# Side-chain preferences of a minibinder against a ClbS/DfsB family protein

A surface that mixes charged and nonpolar groups poses two problems for a binder: it must replace the water it strips from the charges with polar partners, and it must fit the shape of the nonpolar parts. The target, a ClbS/DfsB family four-helix bundle protein from Ktedonobacterales, presents such a surface. Its D143, E147 and D151 form an acidic stripe along one helix, near a loop bearing F131, W132 and P133.

Target sequence: MDKATLLNTIQTEHARFESLVAPLSEAQLCTTTGAGEWSIKDIMAHIAVWEQLCARWLDEFSHGITPQPAERTDDNSNERIYRENRDRSLAEVQELFHHTHQQLLQQVNLLTQTLSEEDLNASQRFDWTKFWPGASLIAVIADNSYEHYQDHAQHIRCLLDASQI

Starting binder, 74 residues: MDYRELIRAAFPRFLELYAEGREDEAFRFFRERLEEVREEMGFSDEELRLLAGRFLRRFQIYVPDVTVEDFFTR

Modelled complex:
Amino acid sequence: MDKATLLNTIQTEHARFESLVAPLSEAQLCTTTGAGEWSIKDIMAHIAVWEQLCARWLDEFSHGITPQPAERTDDNSNERIYRENRDRSLAEVQELFHHTHQQLLQQVNLLTQTLSEEDLNASQRFDWTKFWPGASLIAVIADNSYEHYQDHAQHIRCLLDASQI
Amino acid sequence: MDYRELIRAAFPRFLELYAEGREDEAFRFFRERLEEVREEMGFSDEELRLLAGRFLRRFQIYVPDVTVEDFFTR
Repeated sequence: MDKATLLNTIQTEHARFESLVAPLSEAQLCTTTGAGEWSIKDIMAHIAVWEQLCARWLDEFSHGITPQPAERTDDNSNERIYRENRDRSLAEVQELFHHTHQQLLQQVNLLTQTLSEEDLNASQRFDWTKFWPGASLIAVIADNSYEHYQDHAQHIRCLLDASQI
Repeated sequence: MDYRELIRAAFPRFLELYAEGREDEAFRFFRERLEEVREEMGFSDEELRLLAGRFLRRFQIYVPDVTVEDFFTR
């Protein structure tokens, strides 16, 4: 993946996710479903926190600090994130969702200015990336950005089509 | 072939079969998709486990009792 495509894909897929949820009422965004008890608000907070964690890892990496992505390898991280964020208001979650996306974009943009395309795409180049399939910086970024938006957007569309919310 | 898209498209069907109580069929279906990826991409056993685990972590709330090993043994 080249640098311009990476940056464009992150922004495009985030905007597609926002377009999916923008017309939904507050009731639709906050109602829990029988499919796992997460509201769309909970999904948005979940995406935002993983973007923020990824932005932190990339920031550490850009300063010569080897990231320790403990949250990625802890089986309880998703449940903890859900519990810690579910009582935030919709407005707070929407603000967080916006803010963390800008943080991630800022860090990815910095990496595109300082690393080669080979460094971004190479498998096993940086040991800390080994917990992601493909074991590359691109794999880490994709999993915590545009693939994350795409996967949950697919879930949300299924809920809407089935009239569950 | 985009192997991530293949597995992303397969996971809703796995969840449907699993929820209907057709667990052996669900695991066989998803394992066949993982084998398609192995054949096309030349993935090792370790790489296939990382891929399965990535999707399991993404949808963990729907299948809290499923482990990565289940995709290879059940």

The binder meets the site with helices 1 and 3. All structures and outcomes here are computed predictions that have not been checked by measurement. Each mutant is made from, and compared with, the best design so far.

## Helix 3 at the acidic stripe

F55Q replaces a helix 3 phenylalanine that only grazes target D151. Predicted affinity is much higher, and the mutation is carried forward. Q55 makes no persistent target contact, but binder Y3 gains a hydrogen bond to the backbone of target G134, and binder R8 and R54 settle against target E147. A polar amide may suit these acidic surroundings better than a phenyl ring, although the effect could be indirect.

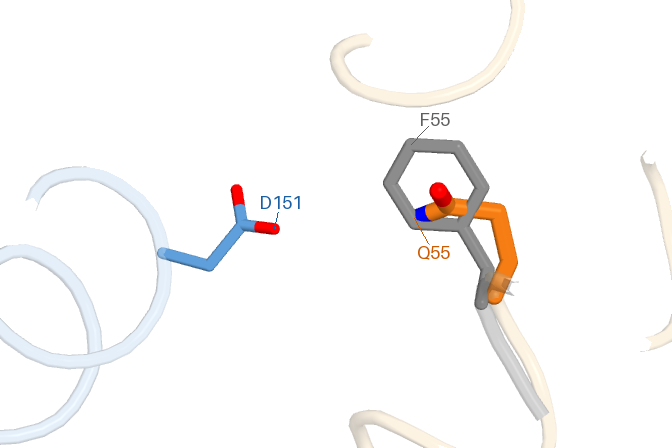
F55Q beside target D151, with the old side chain in gray, the new one in orange and the target in blue. Here and below, any dashes link polar atoms that lie close in one sampled model; the text goes by what most predictions agree on, which may be fewer bonds.

R54N changes the neighbouring arginine, which lies against target P133 and forms salt bridges with D143, E147 and D151. The mutant has much higher predicted affinity and becomes the best design so far. N54 keeps the P133 contact and hydrogen-bonds to target R72 and D143. Binder L50 gains contact with target W132, while Y3 loses its new hydrogen bond. A short, neutral amide probably fits between oppositely charged R72 and D143 better than a long cation, even at the cost of salt bridges.

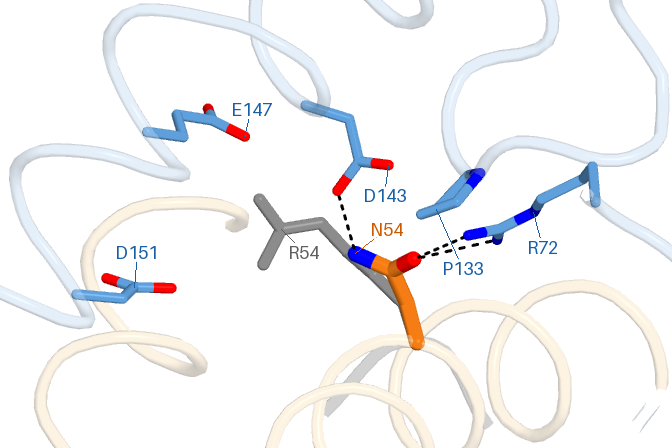
R54N with target R72, P133, D143, E147 and D151.

Binder R58, one turn along, pairs with target D143 and D151, hydrogen-bonds to the D143 backbone and rests against H148. With R58S, predicted affinity is much lower. Serine scarcely reaches target D151 and H152, and binder L50 and R57 also lose contacts. It appears too short to engage the stripe, and it supplies no countercharge.

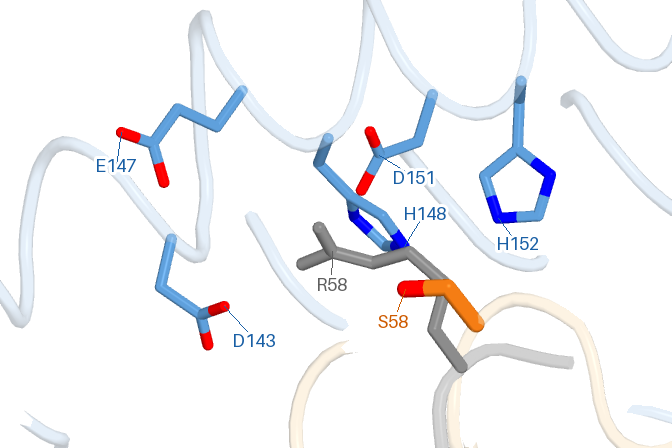
R58S with target D143, E147, H148, D151 and H152.

## Helix 1 beside the loop and the stripe

Y3H alters a helix 1 tyrosine that lightly brushes target P133 and G134. Predicted affinity is lower. H3 has no stable target contact, though new contacts appear elsewhere, including a hydrogen bond from binder Q55 to target D151. The contacts do not readily explain the loss.

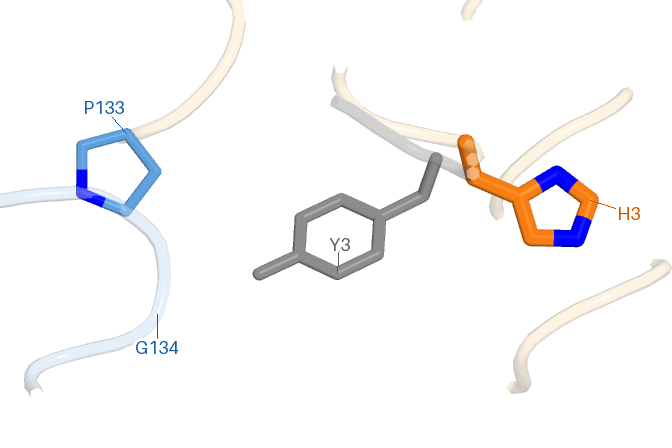
Y3H near target P133 and G134.

Further along helix 1, R8 lies against target E147, hydrogen-bonds to Q150 and forms a salt bridge with D151. R8Y gives much lower predicted affinity. The mutant cannot be placed reliably on the target, so its contacts are unknown. A rigid, uncharged ring is presumably a poor substitute for arginine among these carboxylates.

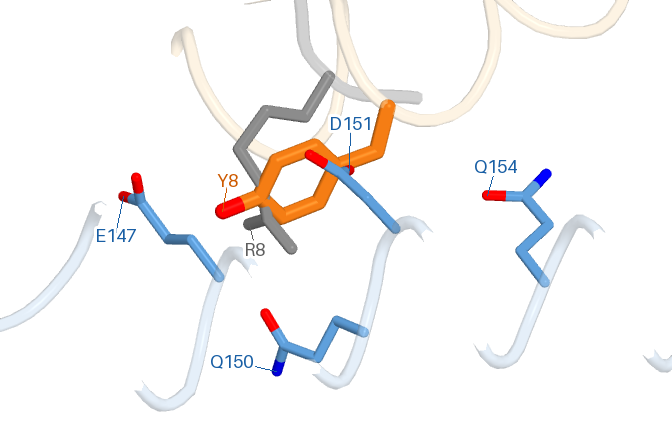
R8Y with target E147, Q150, D151 and Q154.

## The target-facing side of helix 3

R57L replaces an arginine that hydrogen-bonds to the backbone of target E71, R72 and D74 and pairs with D75, despite lying near the positive charge of R72. Predicted affinity falls sharply. Only the hydrogen bond from the binder's backbone to target N78 survives. The likely cause is that a leucine side chain has neither hydrogen-bond donors nor charge.

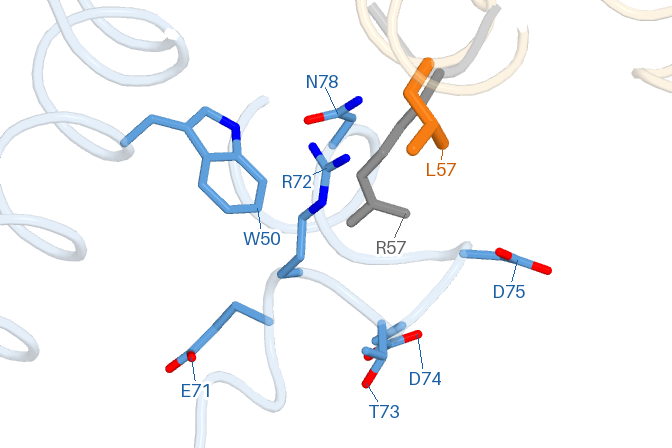
R57L with target W50, E71 through D75, and N78.

I61F exchanges the isoleucine resting on target W38 for an aromatic residue. Predicted affinity is essentially unchanged, and I61 stays. F61 also rests on W38, while binder Q55 gains a hydrogen bond to target D151 and binder R57 loses its packing against target R72. Extra nonpolar surface seems to bring no net benefit here.

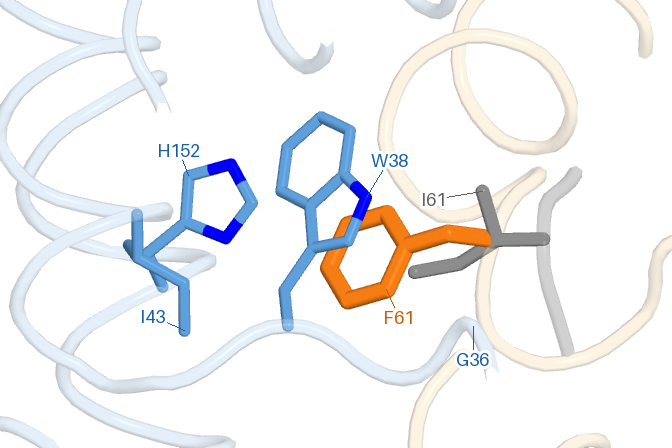
I61F with target G36, W38, I43 and H152.

N54Y puts a large ring in place of the amide that links target R72 and D143. The result is much lower predicted affinity. Y54 lies against target P133 and D143 and hydrogen-bonds to E147, but the bonds to R72 and D143 are gone. Like arginine, tyrosine may be too long to make that link.

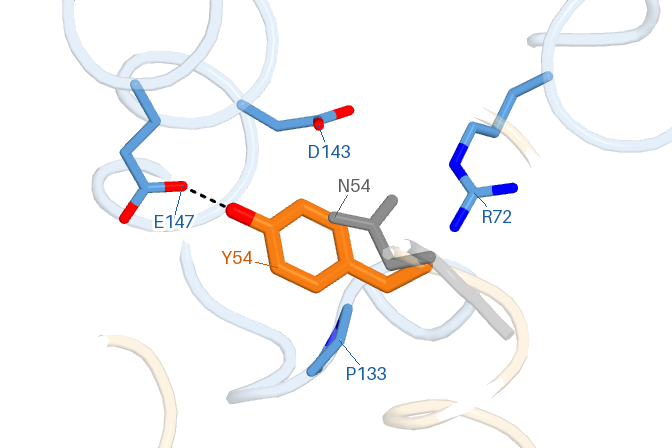
N54Y with target R72, P133, D143 and E147.

N54H replaces the same linking asparagine with a smaller, polar ring. Predicted affinity is lower, so N54 remains. H54 preserves the hydrogen bonds to target R72 and D143, which may explain why the penalty is milder than for tyrosine. However, binder L50 loses contact with target F131 and W132, suggesting that even this much bulk disturbs the fit nearby.

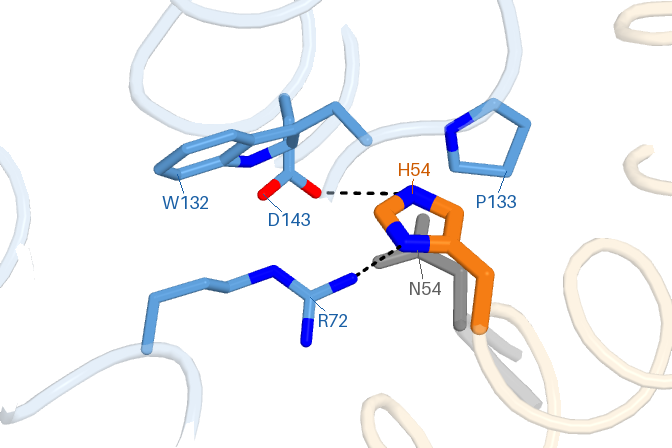
N54H with target R72, W132, P133 and D143.

## The acidic stripe and its flanks

R8K keeps the positive charge at the helix 1 position that contacts target E147, Q150 and D151. Predicted affinity is much lower, and no reliable bound arrangement emerges. Together with R8Y, this suggests that neither charge nor bulk is enough. Arginine's reach and its flat guanidinium group, which can bond to several partners at once, probably matter.

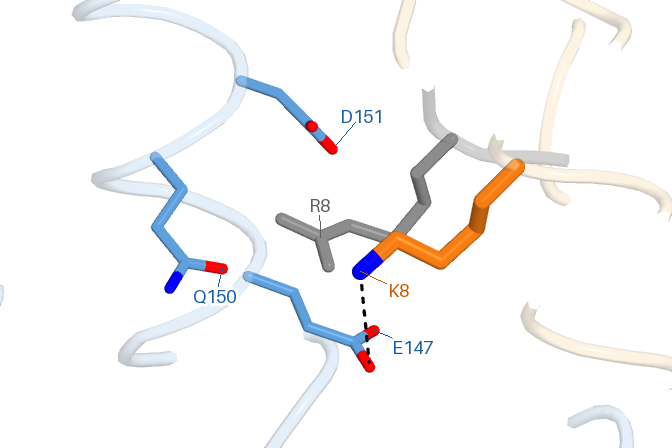
R8K with target E147, Q150 and D151.

R58N substitutes an amide for the helix 3 arginine that bridges target D143 and D151 and touches H148. This lowers predicted affinity greatly. N58 hydrogen-bonds to D151, but the salt bridges disappear, and binder L50 and R57 lose the same contacts as in R58S. The exchange favored at position 54 thus does not transfer to position 58, which appears to need length and charge.

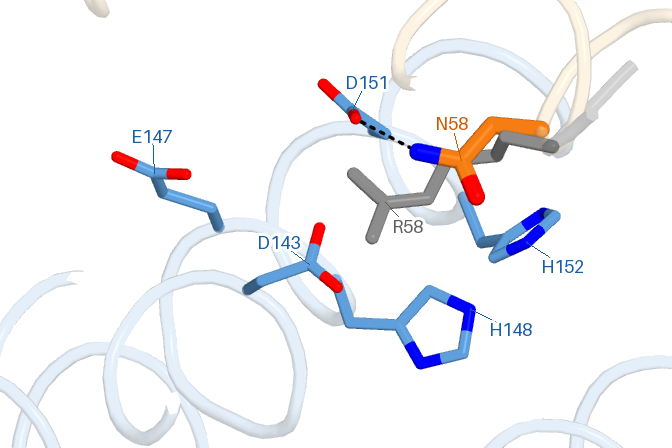
R58N with target D143, E147, H148, D151 and H152.

Binder L50, earlier in helix 3, nestles against target F131, W132 and P133. For L50F, predicted affinity is much lower. Its placement is too uncertain to assign contacts. Both residues are hydrophobic, so the larger, flatter ring may simply be the wrong shape for this loop.

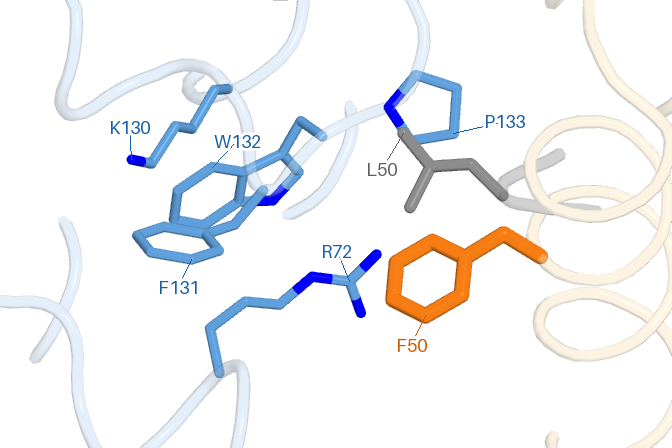
L50F with target R72 and loop residues K130 through P133.

R57H shortens the side chain that engages target D75 and the backbone of E71, R72 and D74. The mutant shows lower predicted affinity. H57 loses those interactions, keeps the backbone hydrogen bond to target N78 and leans on target W50. That added contact may be why histidine costs less than leucine.

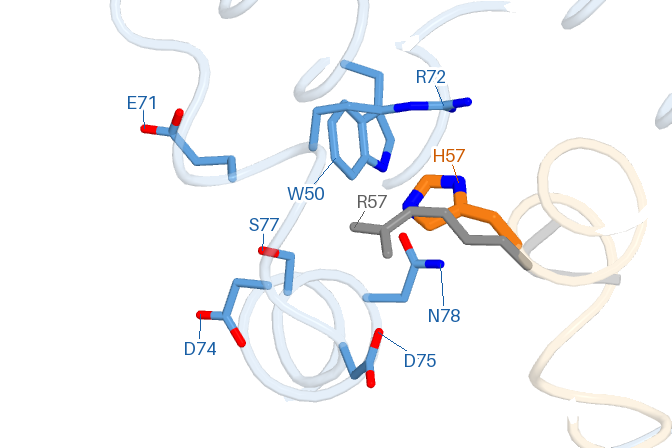
R57H with target W50, E71, R72, D74, D75, S77 and N78.

## The edges of the site

I61H introduces a polar ring where isoleucine contacts target W38. Predicted affinity is higher, and the mutation is kept. H61 still lies against W38, and binder Q55 gains a hydrogen bond to target D151. That bond also appears with I61F and Y3H, so it cannot by itself explain the gain. Histidine may cover the tryptophan while tolerating nearby water better than isoleucine or phenylalanine does.

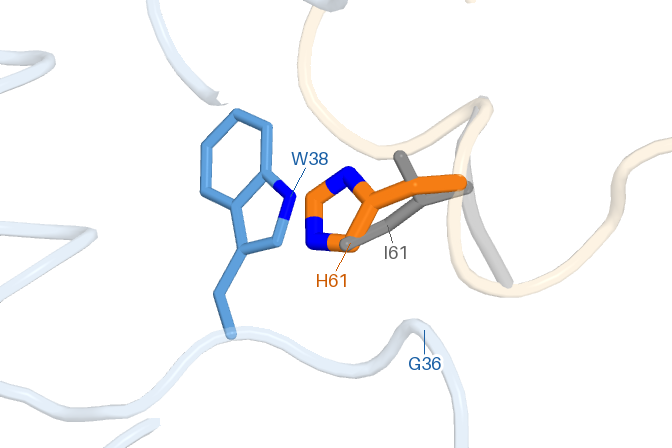
I61H with target G36 and W38.

Next along helix 3, Y62 lies against target E37 and H155. Y62N leaves predicted affinity about the same and is not adopted. N62 trades the packing for a hydrogen bond to E37, apparently an even exchange.

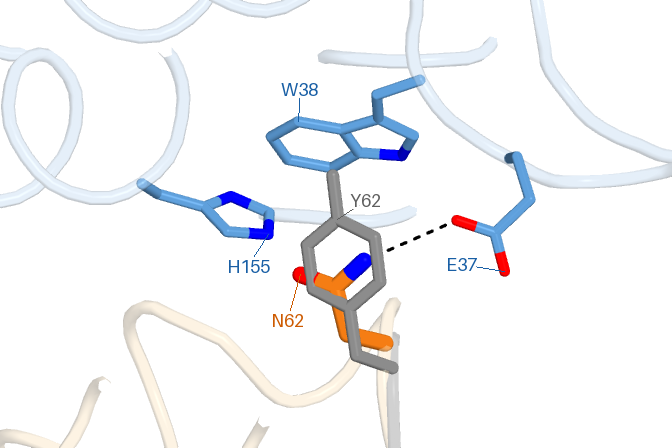
Y62N with target E37, W38 and H155.

R4M removes the charge from a helix 1 residue that pairs with target E147, touches A139 and hydrogen-bonds to the P133 backbone. Lower predicted affinity follows. M4 merely rests against P133, and the bond between binder Q55 and target D151 is lost. Nonpolar contact seems unable to replace arginine's polar link between loop and stripe.

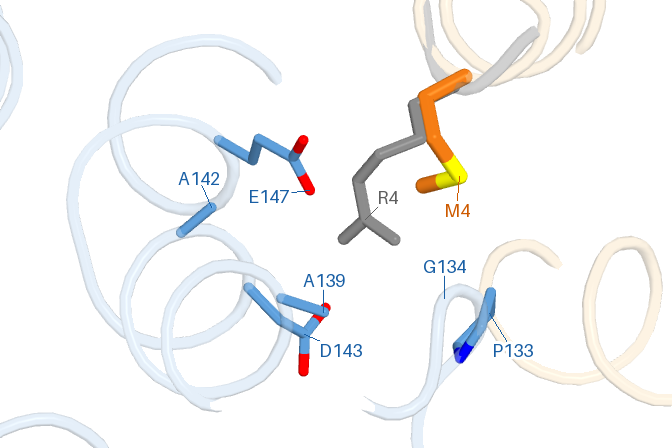
R4M with target P133, G134, A139, A142, D143 and E147.

## The interface as a whole

The best design overall is R54N/F55Q/I61H. Its predicted affinity is much higher than that of the start, and its interface is modelled with confidence.

Final sequence: MDYRELIRAAFPRFLELYAEGREDEAFRFFRERLEEVREEMGFSDEELRLLAGNQLRRFQHYVPDVTVEDFFTR

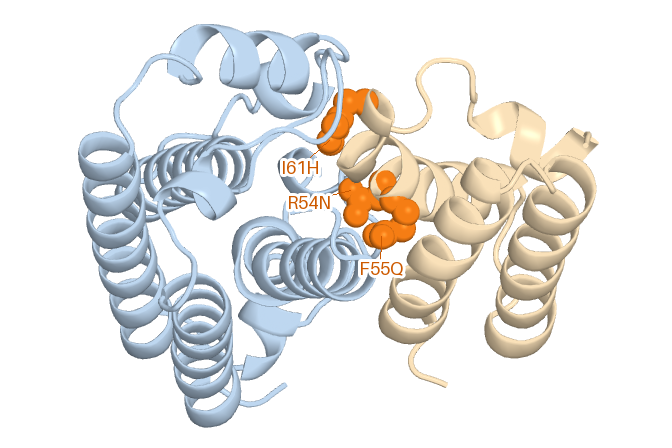
The final complex, with the target in pale blue, the binder in pale orange and the side chains of R54N/F55Q/I61H as orange spheres.

The predictions favor arginine at binder positions 4, 8 and 58, facing the target's acidic stripe, and at 57, facing target D75 and the adjacent backbone. Every replacement tried at these positions lowers predicted affinity, including lysine at 8. Positive charge is not favored everywhere, however: position 54 does best with a compact, neutral asparagine that links target R72 and D143.

Around this polar centre, the predictions favor leucine at binder position 50 against the target's aromatic loop, glutamine at 55 near target D151, and histidine at 61 on target W38. Tyrosine is preferred to histidine at 3, while 62 accepts tyrosine or asparagine. The substitutions to avoid are phenylalanine at 50 or 55, bulky side chains at 54, and shorter or uncharged residues in place of the anchoring arginines.